# Shaping a nanobody against the endoribonuclease HigB

HigB from Victivallis is an endoribonuclease, an enzyme that cuts RNA internally. The site considered here combined a helical face, a proline- and glycine-containing loop, and a region of strands and their connecting turn.

Target sequence, possibly a single domain of the protein: MIESFKQKELEKFFLTGKGKIPQPVHRKRVEKILDLLDAATVPENMNFPGSGFHKLQPPTADRYAVSVSGNWRICFIFRNGNADQVEYIDYH

Starting nanobody, 124 residues long: EVQLVESGGGLVQPGGSLRLSCAASGRTDGTNPMGWYRQAPGKGRELVAGIFPAFDDTGYADSVKGRFTISRDNAKNTLYLQMNSLRPEDTAVYYCAFERYSYDGGYYDNYIYWGQGTLVTVSS

Predicted structure:
């Protein structure tokens, strides 16, 4: 389950479908990634085809990323079956 | 290596339609995001439409939503952009984009392959 977001607009988007996100082109993909993350029980559940799923440095932080498109990522902490500090960011 | 060749650009009157094609060759496996960008004179390159694995969901910039349709024919390895109700502000060079990522030694890298572009001019 997703327990927290770093961004209020991303949380509003996830809970209501109404929040603003920076790239309107990504709205459906971000929604689907967040739905998968909410249902996930291990971080490897996010390793779907085309996801670019990987663990971020340092490995002890339990931080992971999946690719939305371009340099845009969904990043999160995953511990004890829950996702925390979910954010949608441009990694340049 | 991936190569992209766009076609279908041209001169069209406002309200008209065009269909852009992008033939992809090289190492593709259908799991990579693809999209159409455009660049008007004196402006930056903007993403106008995308199609995203694994769900094949599509997305559009607000300026083209309802007028443009992105699609992909996996058998032909070809991406399309159907552009309807064209406006002068749609005038731009349109670029096909193919995203490939790699994971090597704990590092993630995302690379975008670009076509050469095809010019769309909407003018009376």
């Amino acid at each position: 389950m997703i327990e927290s977001f770093k961004q209020k607009e991303l949380e509003k988007f996830f809970l209501t479908g109404k929040g603003k996100i920076p790239q309107p082109v990504h709205r459906k993909r971000v929604e689907k990634i967040l739905d998968l993350l909410d249902a996930a029980t291990v971080p490897e559940n996010m390793n779907f085809p085309g996801s670019g799923f990987h663990k971020l440095q340092p490995p002890t932080a339990d931080r992971y990323a999946v690719s939305v498109s371009g340099n845009w990522r969904i990043c999160f902490i995953f511990r004890n079956g829950n996702a925390d500090q979910v954010e949608y960011i441009d990694y340049h | 290596e991936v190569q992209l060749v766009e076609s279908g650009g041209g001169l069209v009157q406002p309200g008209g339609s065009l269909r852009l094609s992008c033939a992809a060759s090289g190492r593709t496996d259908g799991t990579n995001p693809m999209g159409w960008y455009r660049q008007a004179p004196g402006k930056g390159r903007e993403l106008v439409a995308g199609i995203f694995p694994a769900f094949d969901d599509t997305g559009y910039a607000d300026s083209v939503k309802g007028r443009f349709t992105i699609s992909r024919d996996n058998a032909k390895n070809t991406l399309y952009l159907q552009m309807n109700s064209l406006r002068p502000e749609d005038t731009a060079v349109y670029y096909c984009a193919f995203e490939r990522y790699s994971y090597d030694g704990g590092y993630y890298d995302n690379y975008i392959y670009w076509g050469q572009g095809t010019l769309v001019t909407v003018s009376s």

Nothing was tested at the bench, and all structures and effects on binding were computed. Residues are numbered sequentially along each chain, without an antibody numbering scheme.

At each step, a script made one or more swaps in the best nanobody so far, called the incumbent. At the outset, the binder's CDR2 loop lay against the target's helical face and F48, CDR1 met target P49, and CDR3 reached from target G50 and H54 across to S69, G70 and R73.

## The aromatic side chains of CDR3 and CDR2

Step 1 made the CDR3 swap Y108F, and the modelled interaction got stronger. The tyrosine had packed against target G52, H54 and R73, whereas phenylalanine kept only G52 and H54. Binder D57 also lost touch with target R29. These losses did not explain the gain, though removing the hydroxyl may have spared a polar group from being partly buried. Y108F was carried forward.

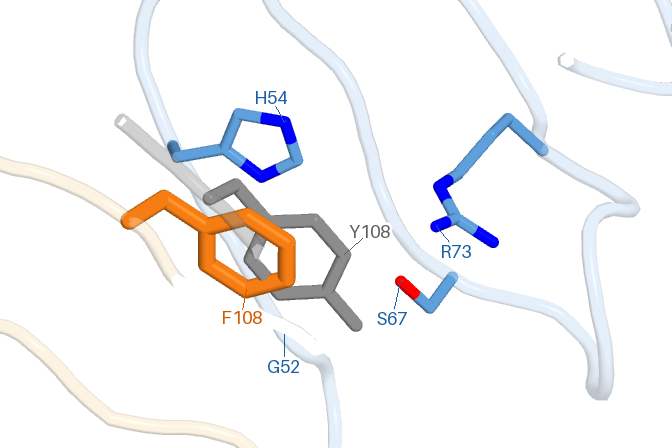
Y108F is shown beside target G52, H54, S67 and R73, with the old side chain gray, the new one orange and the target's residues blue. Here and below, any dashes link polar atoms that lie close in one sampled model; some don't hold up in repeat predictions, and the text doesn't count them.

Step 2, F55I in CDR2, ranked far lower. The phenylalanine had rested against target K32, L36 and F48, and with isoleucine no reliable binding pose emerged. Both side chains are hydrophobic, so the patch probably needed the reach and flat face of a ring. F55 stayed.

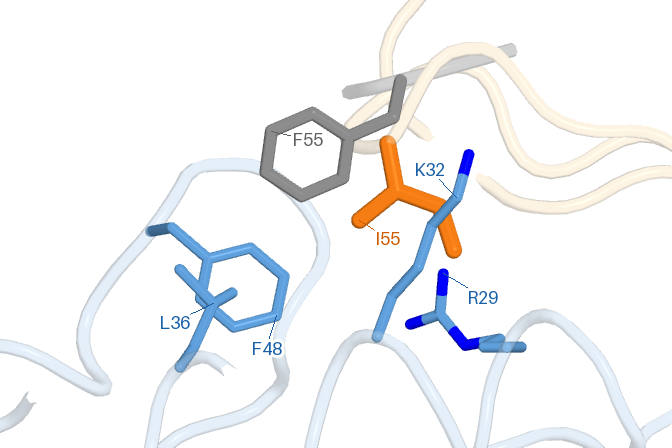
F55I is shown with target R29, K32, L36 and F48.

In step 3, P53T+Y103E+F108Q was heavily disfavored by the calculation. Binder P53 in CDR2 had made a backbone hydrogen bond to target R29, while the CDR3 rings Y103 and F108 had covered target H54. The variant could not be placed with confidence and was dropped. Losing those rings was a plausible cause, but so was freeing a backbone that proline had restrained.

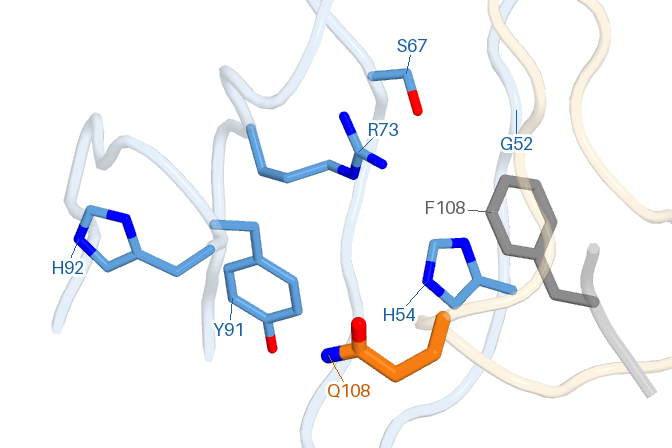
F108Q, laid onto the incumbent's pose, is shown near target G52, H54, S67 and R73.

## Around the target's F48 and P49

Step 4 introduced T31V in CDR1, giving what was expected to be a much stronger binder. Threonine had only grazed target P49 and G50, but valine packed against P49. The two side chains are similar in shape, and a methyl in place of a hydroxyl likely suited the nonpolar proline ring.

The neighbors shifted too. Binder P33 replaced F52 against target S69, F52 gained target V25, A54 moved from target P49 to F48, and binder P53 lost its hydrogen bond to target R29. This variant became the incumbent.

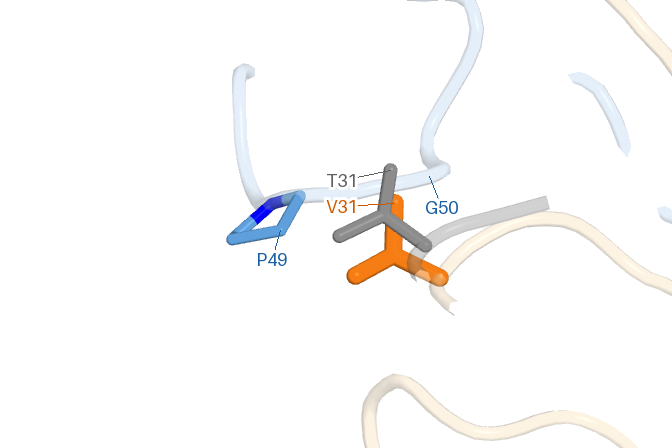
T31V is shown next to target P49 and G50.

Step 5 combined A54F+F55D+T58E, all in CDR2, and the modelled interaction got much weaker. Alanine 54 had touched target F48, and the new phenylalanine spread over target K32, L36, F48 and P49. D55 formed a salt bridge with target K32 but gave up the old ring's packing, while position 58 remained at the fringe of target K28. Binder V31 also lost target P49. No single swap could be blamed, but the new salt bridge was not enough to save the set, which was discarded.

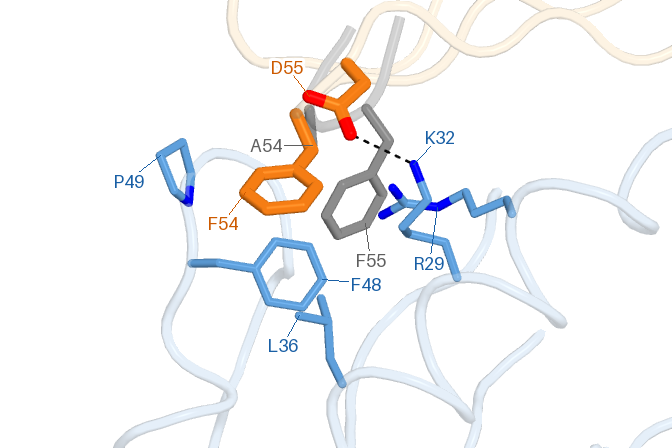
A54F and F55D are shown among target R29, K32, L36, F48 and P49.

Step 6 tried A54F+T58Q+N110Q, which ranked higher. Binder F54 packed on target P49 as well as F48, and Q58 made no lasting contact. In CDR3, Q110 preserved the asparagine's hydrogen bonds to the target's G70 backbone and R73. Binder Y103 regained target H54, while Y101 lost a hydrogen bond to the backbone of target G50.

Wider nonpolar coverage by F54 was a reasonable explanation, although the swaps were not separated. All three were kept. Their success in the calculation also suggested that the trouble in step 5 had come from F55D, T58E or the combination.

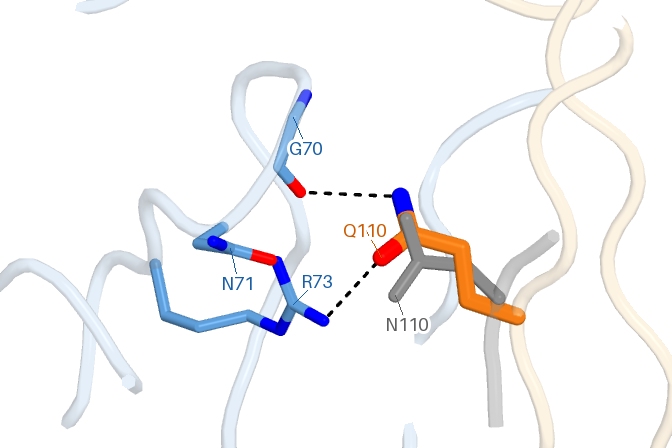
N110Q is shown with target G70, N71 and R73.

## The target's strand region, helical face and H54

In step 7, Q110Y was predicted to hurt considerably. Tyrosine packed against target G70 and N71 but lost the glutamine's hydrogen bonds to G70 and R73. Elsewhere, binder F55 gained target I33, while L47 and F52 lost target H26 and V25, respectively. Asparagine and glutamine had each formed these hydrogen bonds, so an amide, able to donate and accept, appeared to suit this polar spot. Q110 remained.

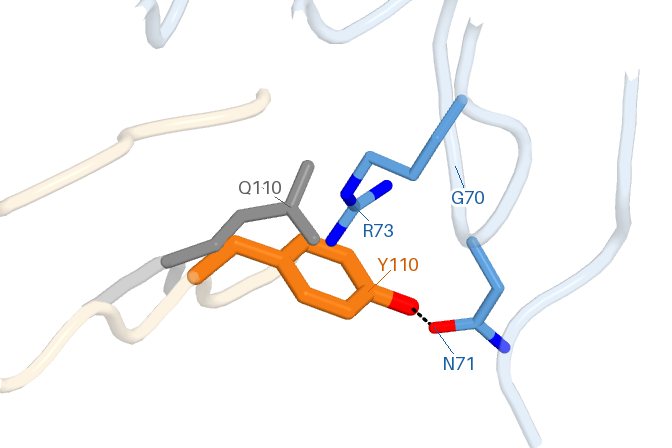
Q110Y is shown against target G70, N71 and R73.

Step 8, F55N, was expected to give a far weaker binder. F55 had packed on target K32 and F48 and made a backbone hydrogen bond to K32, but the asparagine variant had no convincing pose. A small polar side chain presumably could not cover the lysine's hydrocarbon stem and the neighboring aromatic ring. The swap was rejected.

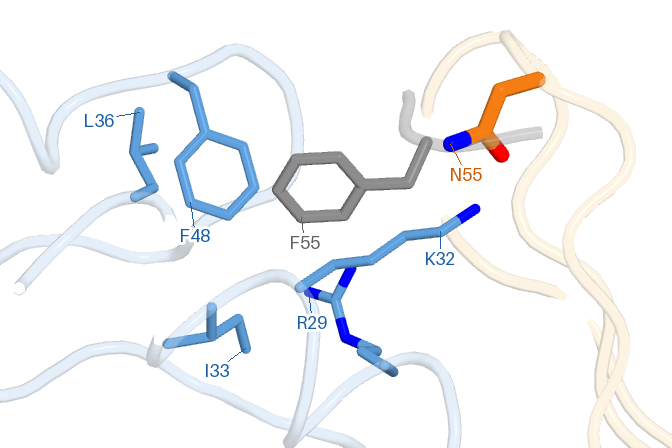
F55N, laid onto the incumbent's pose, is shown with target R29, K32, I33, L36 and F48.

With F108W in step 9, the design ranked lower. Tryptophan retained the packing on target G52 and H54, reached R73 and added a hydrogen bond to the G52 backbone. Binder I112 picked up target G70, but F52 lost target V25. The larger ring may have nudged the binder off its seat on the helix, so F108 was retained despite the extra contacts on offer.

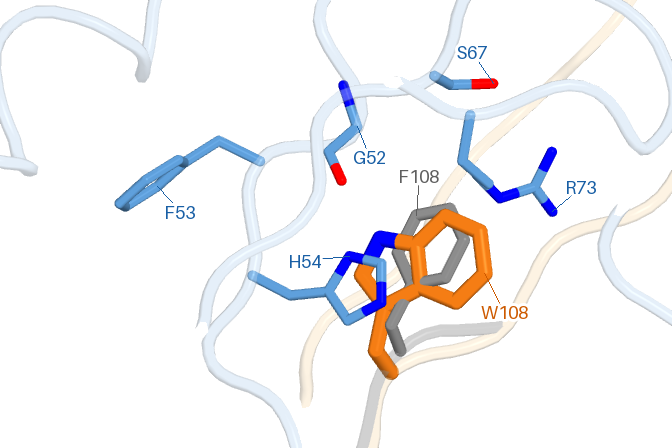
F108W is shown beside target G52, F53, H54, S67 and R73.

Step 10 made G59M in CDR2, and the calculation strongly disfavored it. The glycine had lain just within reach of target V25, and with methionine the complex became uncertain. There may have been no room for a long side chain against the helix, or the loop may have needed glycine's backbone freedom. The incumbent stood.

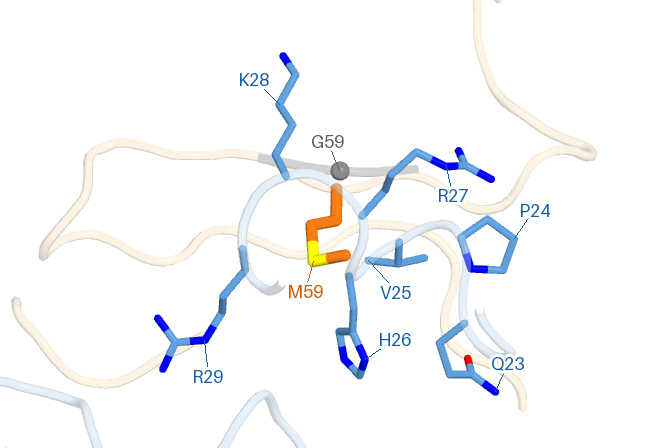
G59M, laid onto the incumbent's pose, is shown along target Q23 through R29.

For step 11, F52N in CDR2, the predicted interaction weakened sharply. Binder F52 had spanned target V25, H26 and R29, and no dependable pose was found without it. Asparagine probably lacked the broad nonpolar surface needed to cover this stretch of helix. F52 was kept.

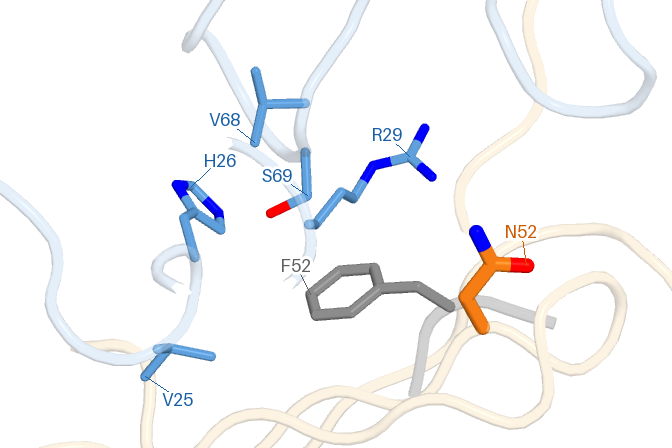
F52N, laid onto the incumbent's pose, is shown with target V25, H26, R29, V68 and S69.

## CDR2 and the contacts around it

Step 12 tested F54E, which ranked much lower and was set aside. Glutamate still packed on target F48 and P49, as the phenylalanine had. Binder F55 gained target L36 and D57 bonded to the backbone of target R29, while Y103 traded packing on target H54 for a hydrogen bond to the backbone of target F53. Since even alanine had been workable at position 54, the likely cost was a charge pressed against a nonpolar patch.

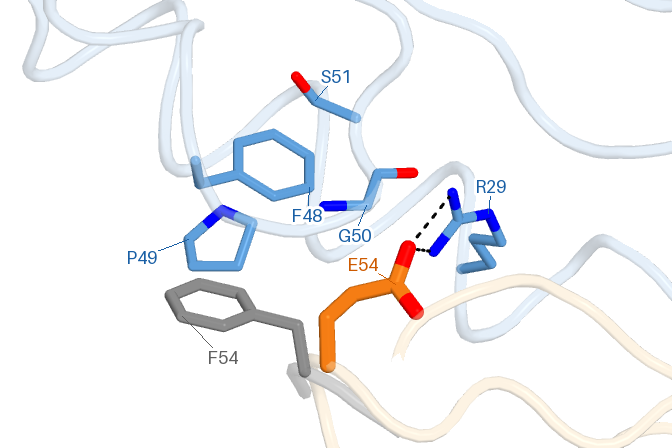
F54E is shown near target R29, F48, P49, G50 and S51.

In step 13, D57A was expected to hurt badly. The CDR2 aspartate had packed against target K28, and the alanine variant lacked a trustworthy pose. That modest contact hardly explained so large an effect. The negative charge may have complemented the target's K28, R29 and K32, or the side chain may have helped shape the loop. D57 stayed in place.

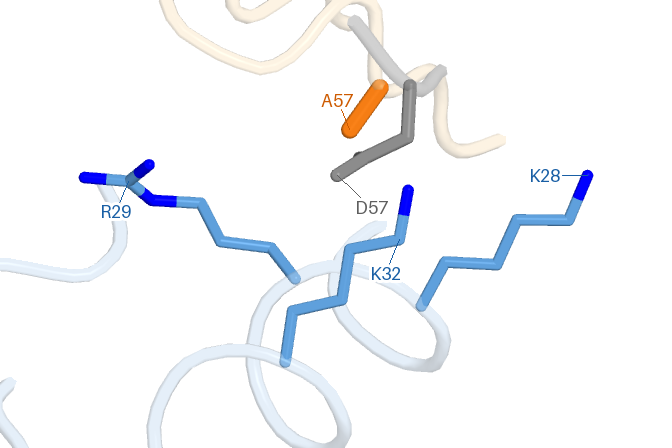
D57A, laid onto the incumbent's pose, is shown with target K28, R29 and K32.

Step 14 brought F108I, and the modelled interaction got weaker. Isoleucine touched the same target residues, G52 and H54. However, binder Y101 and Y103 lost their packing on target G50 and H54, instead forming hydrogen bonds to target S67 and the F53 backbone. A flat ring may have supported these neighboring tyrosines better than a branched chain did. Phenylalanine held its place, having outranked tyrosine, tryptophan and isoleucine.

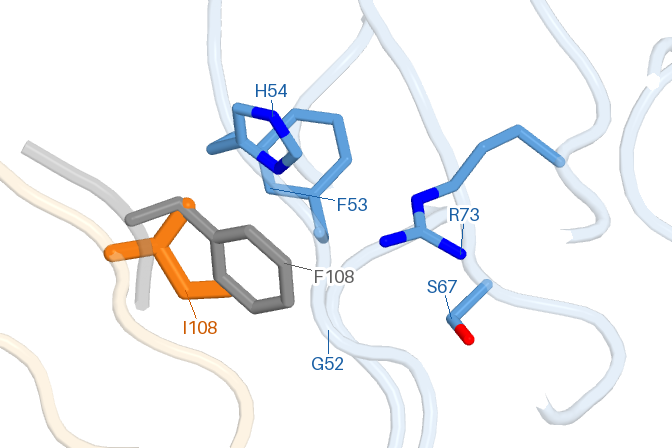
F108I is shown beside target G52, F53, H54, S67 and R73.

Step 15, G50L+D57Y+E99Y, ranked far below the incumbent and was not adopted. In CDR2, binder G50 had skimmed target V25 and D57 had met target K28. In CDR3, E99 had packed on target S69 and hydrogen-bonded to the G70 backbone. The variant found no well-defined pose. Added bulk and the loss of acidic groups were both possible causes, and their effects could not be separated.

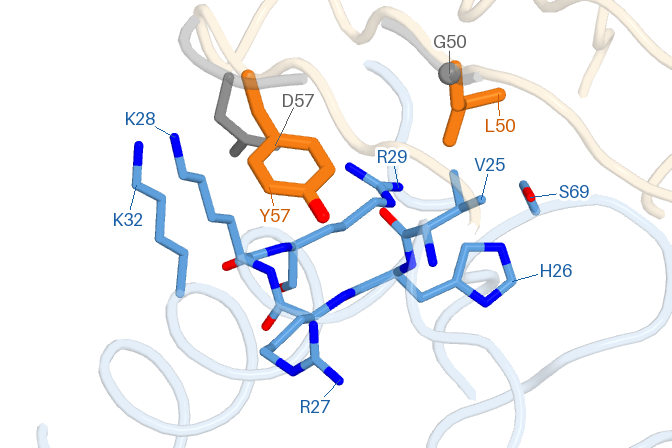
D57Y and G50L, laid onto the incumbent's pose, are shown near target V25, H26, K28, R29, K32 and S69.

In step 16, V31L left the ranking essentially unchanged. Leucine packed on target P49 as valine had, and binder I112 gained a contact with target G70. The position seemed to reward nonpolar character without benefiting from extra length. V31 was retained.

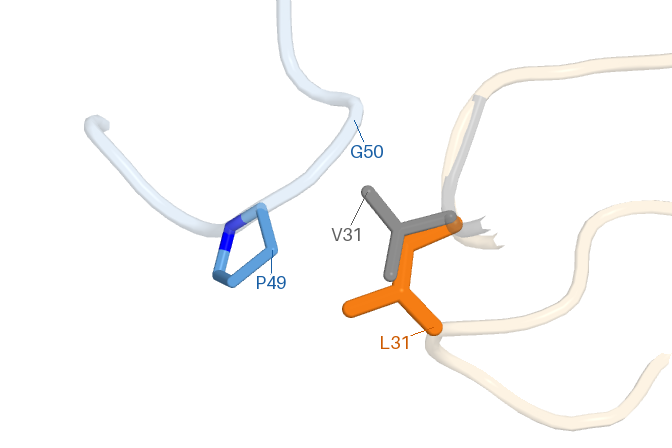
V31L is shown next to target P49 and G50.

Step 17 combined F55L+Y103L+F108V and was predicted to be a much weaker binder. The rings it removed had covered target K32 and F48 (from F55), H54 (from Y103), and G52 and H54 (from F108). No confident placement remained, and the set was dropped. The individual effects were unresolved, but the result agreed with the earlier isoleucine swaps, in which hydrophobicity alone had not replaced a ring.

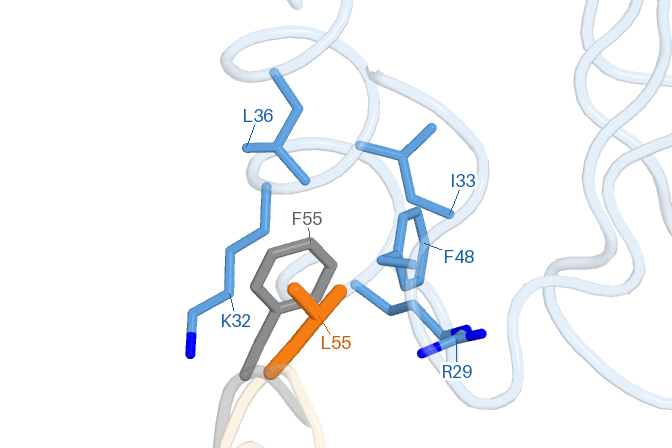
F55L is shown with target R29, K32, I33, L36 and F48.

Step 18 made D56W in CDR2, which the calculation disfavored by a wide margin. The aspartate had no persistent contact with the target, yet the tryptophan variant could not be positioned reliably. Contacts offered no explanation, although a change in the loop holding binder F54, F55 and D57 was conceivable. The incumbent was left unaltered.

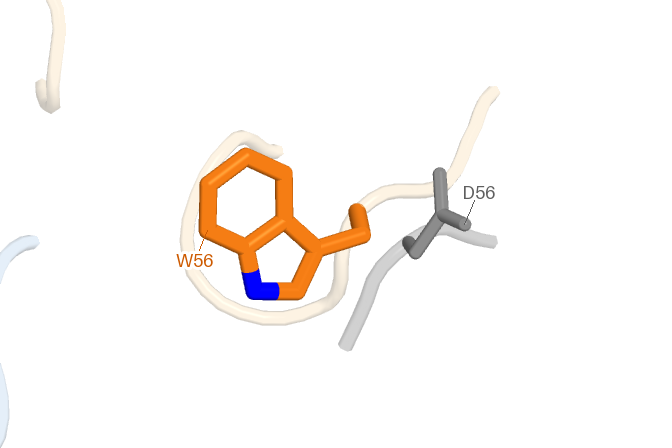
D56W is shown with no target residue close enough to be drawn.

## The interface as a whole

The best design overall was the one from step 6, carrying T31V+A54F+T58Q+Y108F+N110Q. It ranked far above the starting nanobody, and its interface was predicted with confidence.

Final sequence: EVQLVESGGGLVQPGGSLRLSCAASGRTDGVNPMGWYRQAPGKGRELVAGIFPFFDDQGYADSVKGRFTISRDNAKNTLYLQMNSLRPEDTAVYYCAFERYSYDGGYFDQYIYWGQGTLVTVSS

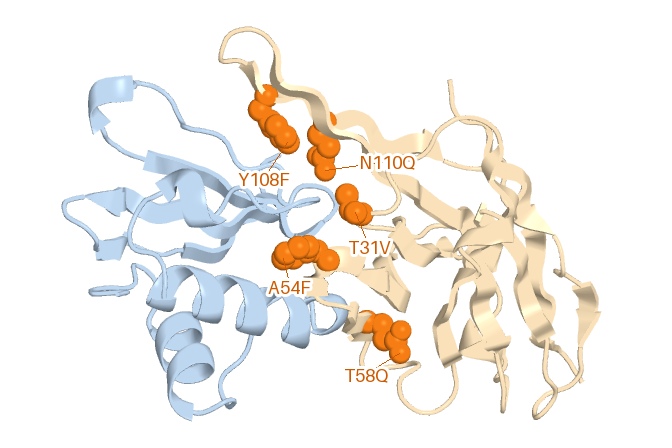
The whole final complex is shown with the target pale blue, the binder pale orange and the side chains that differ from the start as orange spheres.

Against this target, the predictions favored aromatic rings in CDR2: binder F52 over target V25, H26 and R29, F55 over target K32 and F48, and F54 over target F48 and P49. Beside target P49, binder position 31 did best with a nonpolar side chain, either valine or leucine. In CDR3, phenylalanine was the preferred residue at 108, against target G52 and H54. Y101 and Y103 packed nearby, though neither was changed alone.

The favored polar residues were binder D57, facing the basic helix, and an amide at 110, bonding to target G70 and R73. Binder E99 also bonded to the G70 backbone, but its contribution was not isolated.

The calculations argued against replacing the rings at binder positions 52, 55 and 108 with smaller side chains, putting a negative charge at 54, removing the aspartate at 57, or adding bulk at 56, 59, 108 or 110. An extra hydrogen bond or salt bridge did not by itself improve predicted binding when existing packing was lost along with it.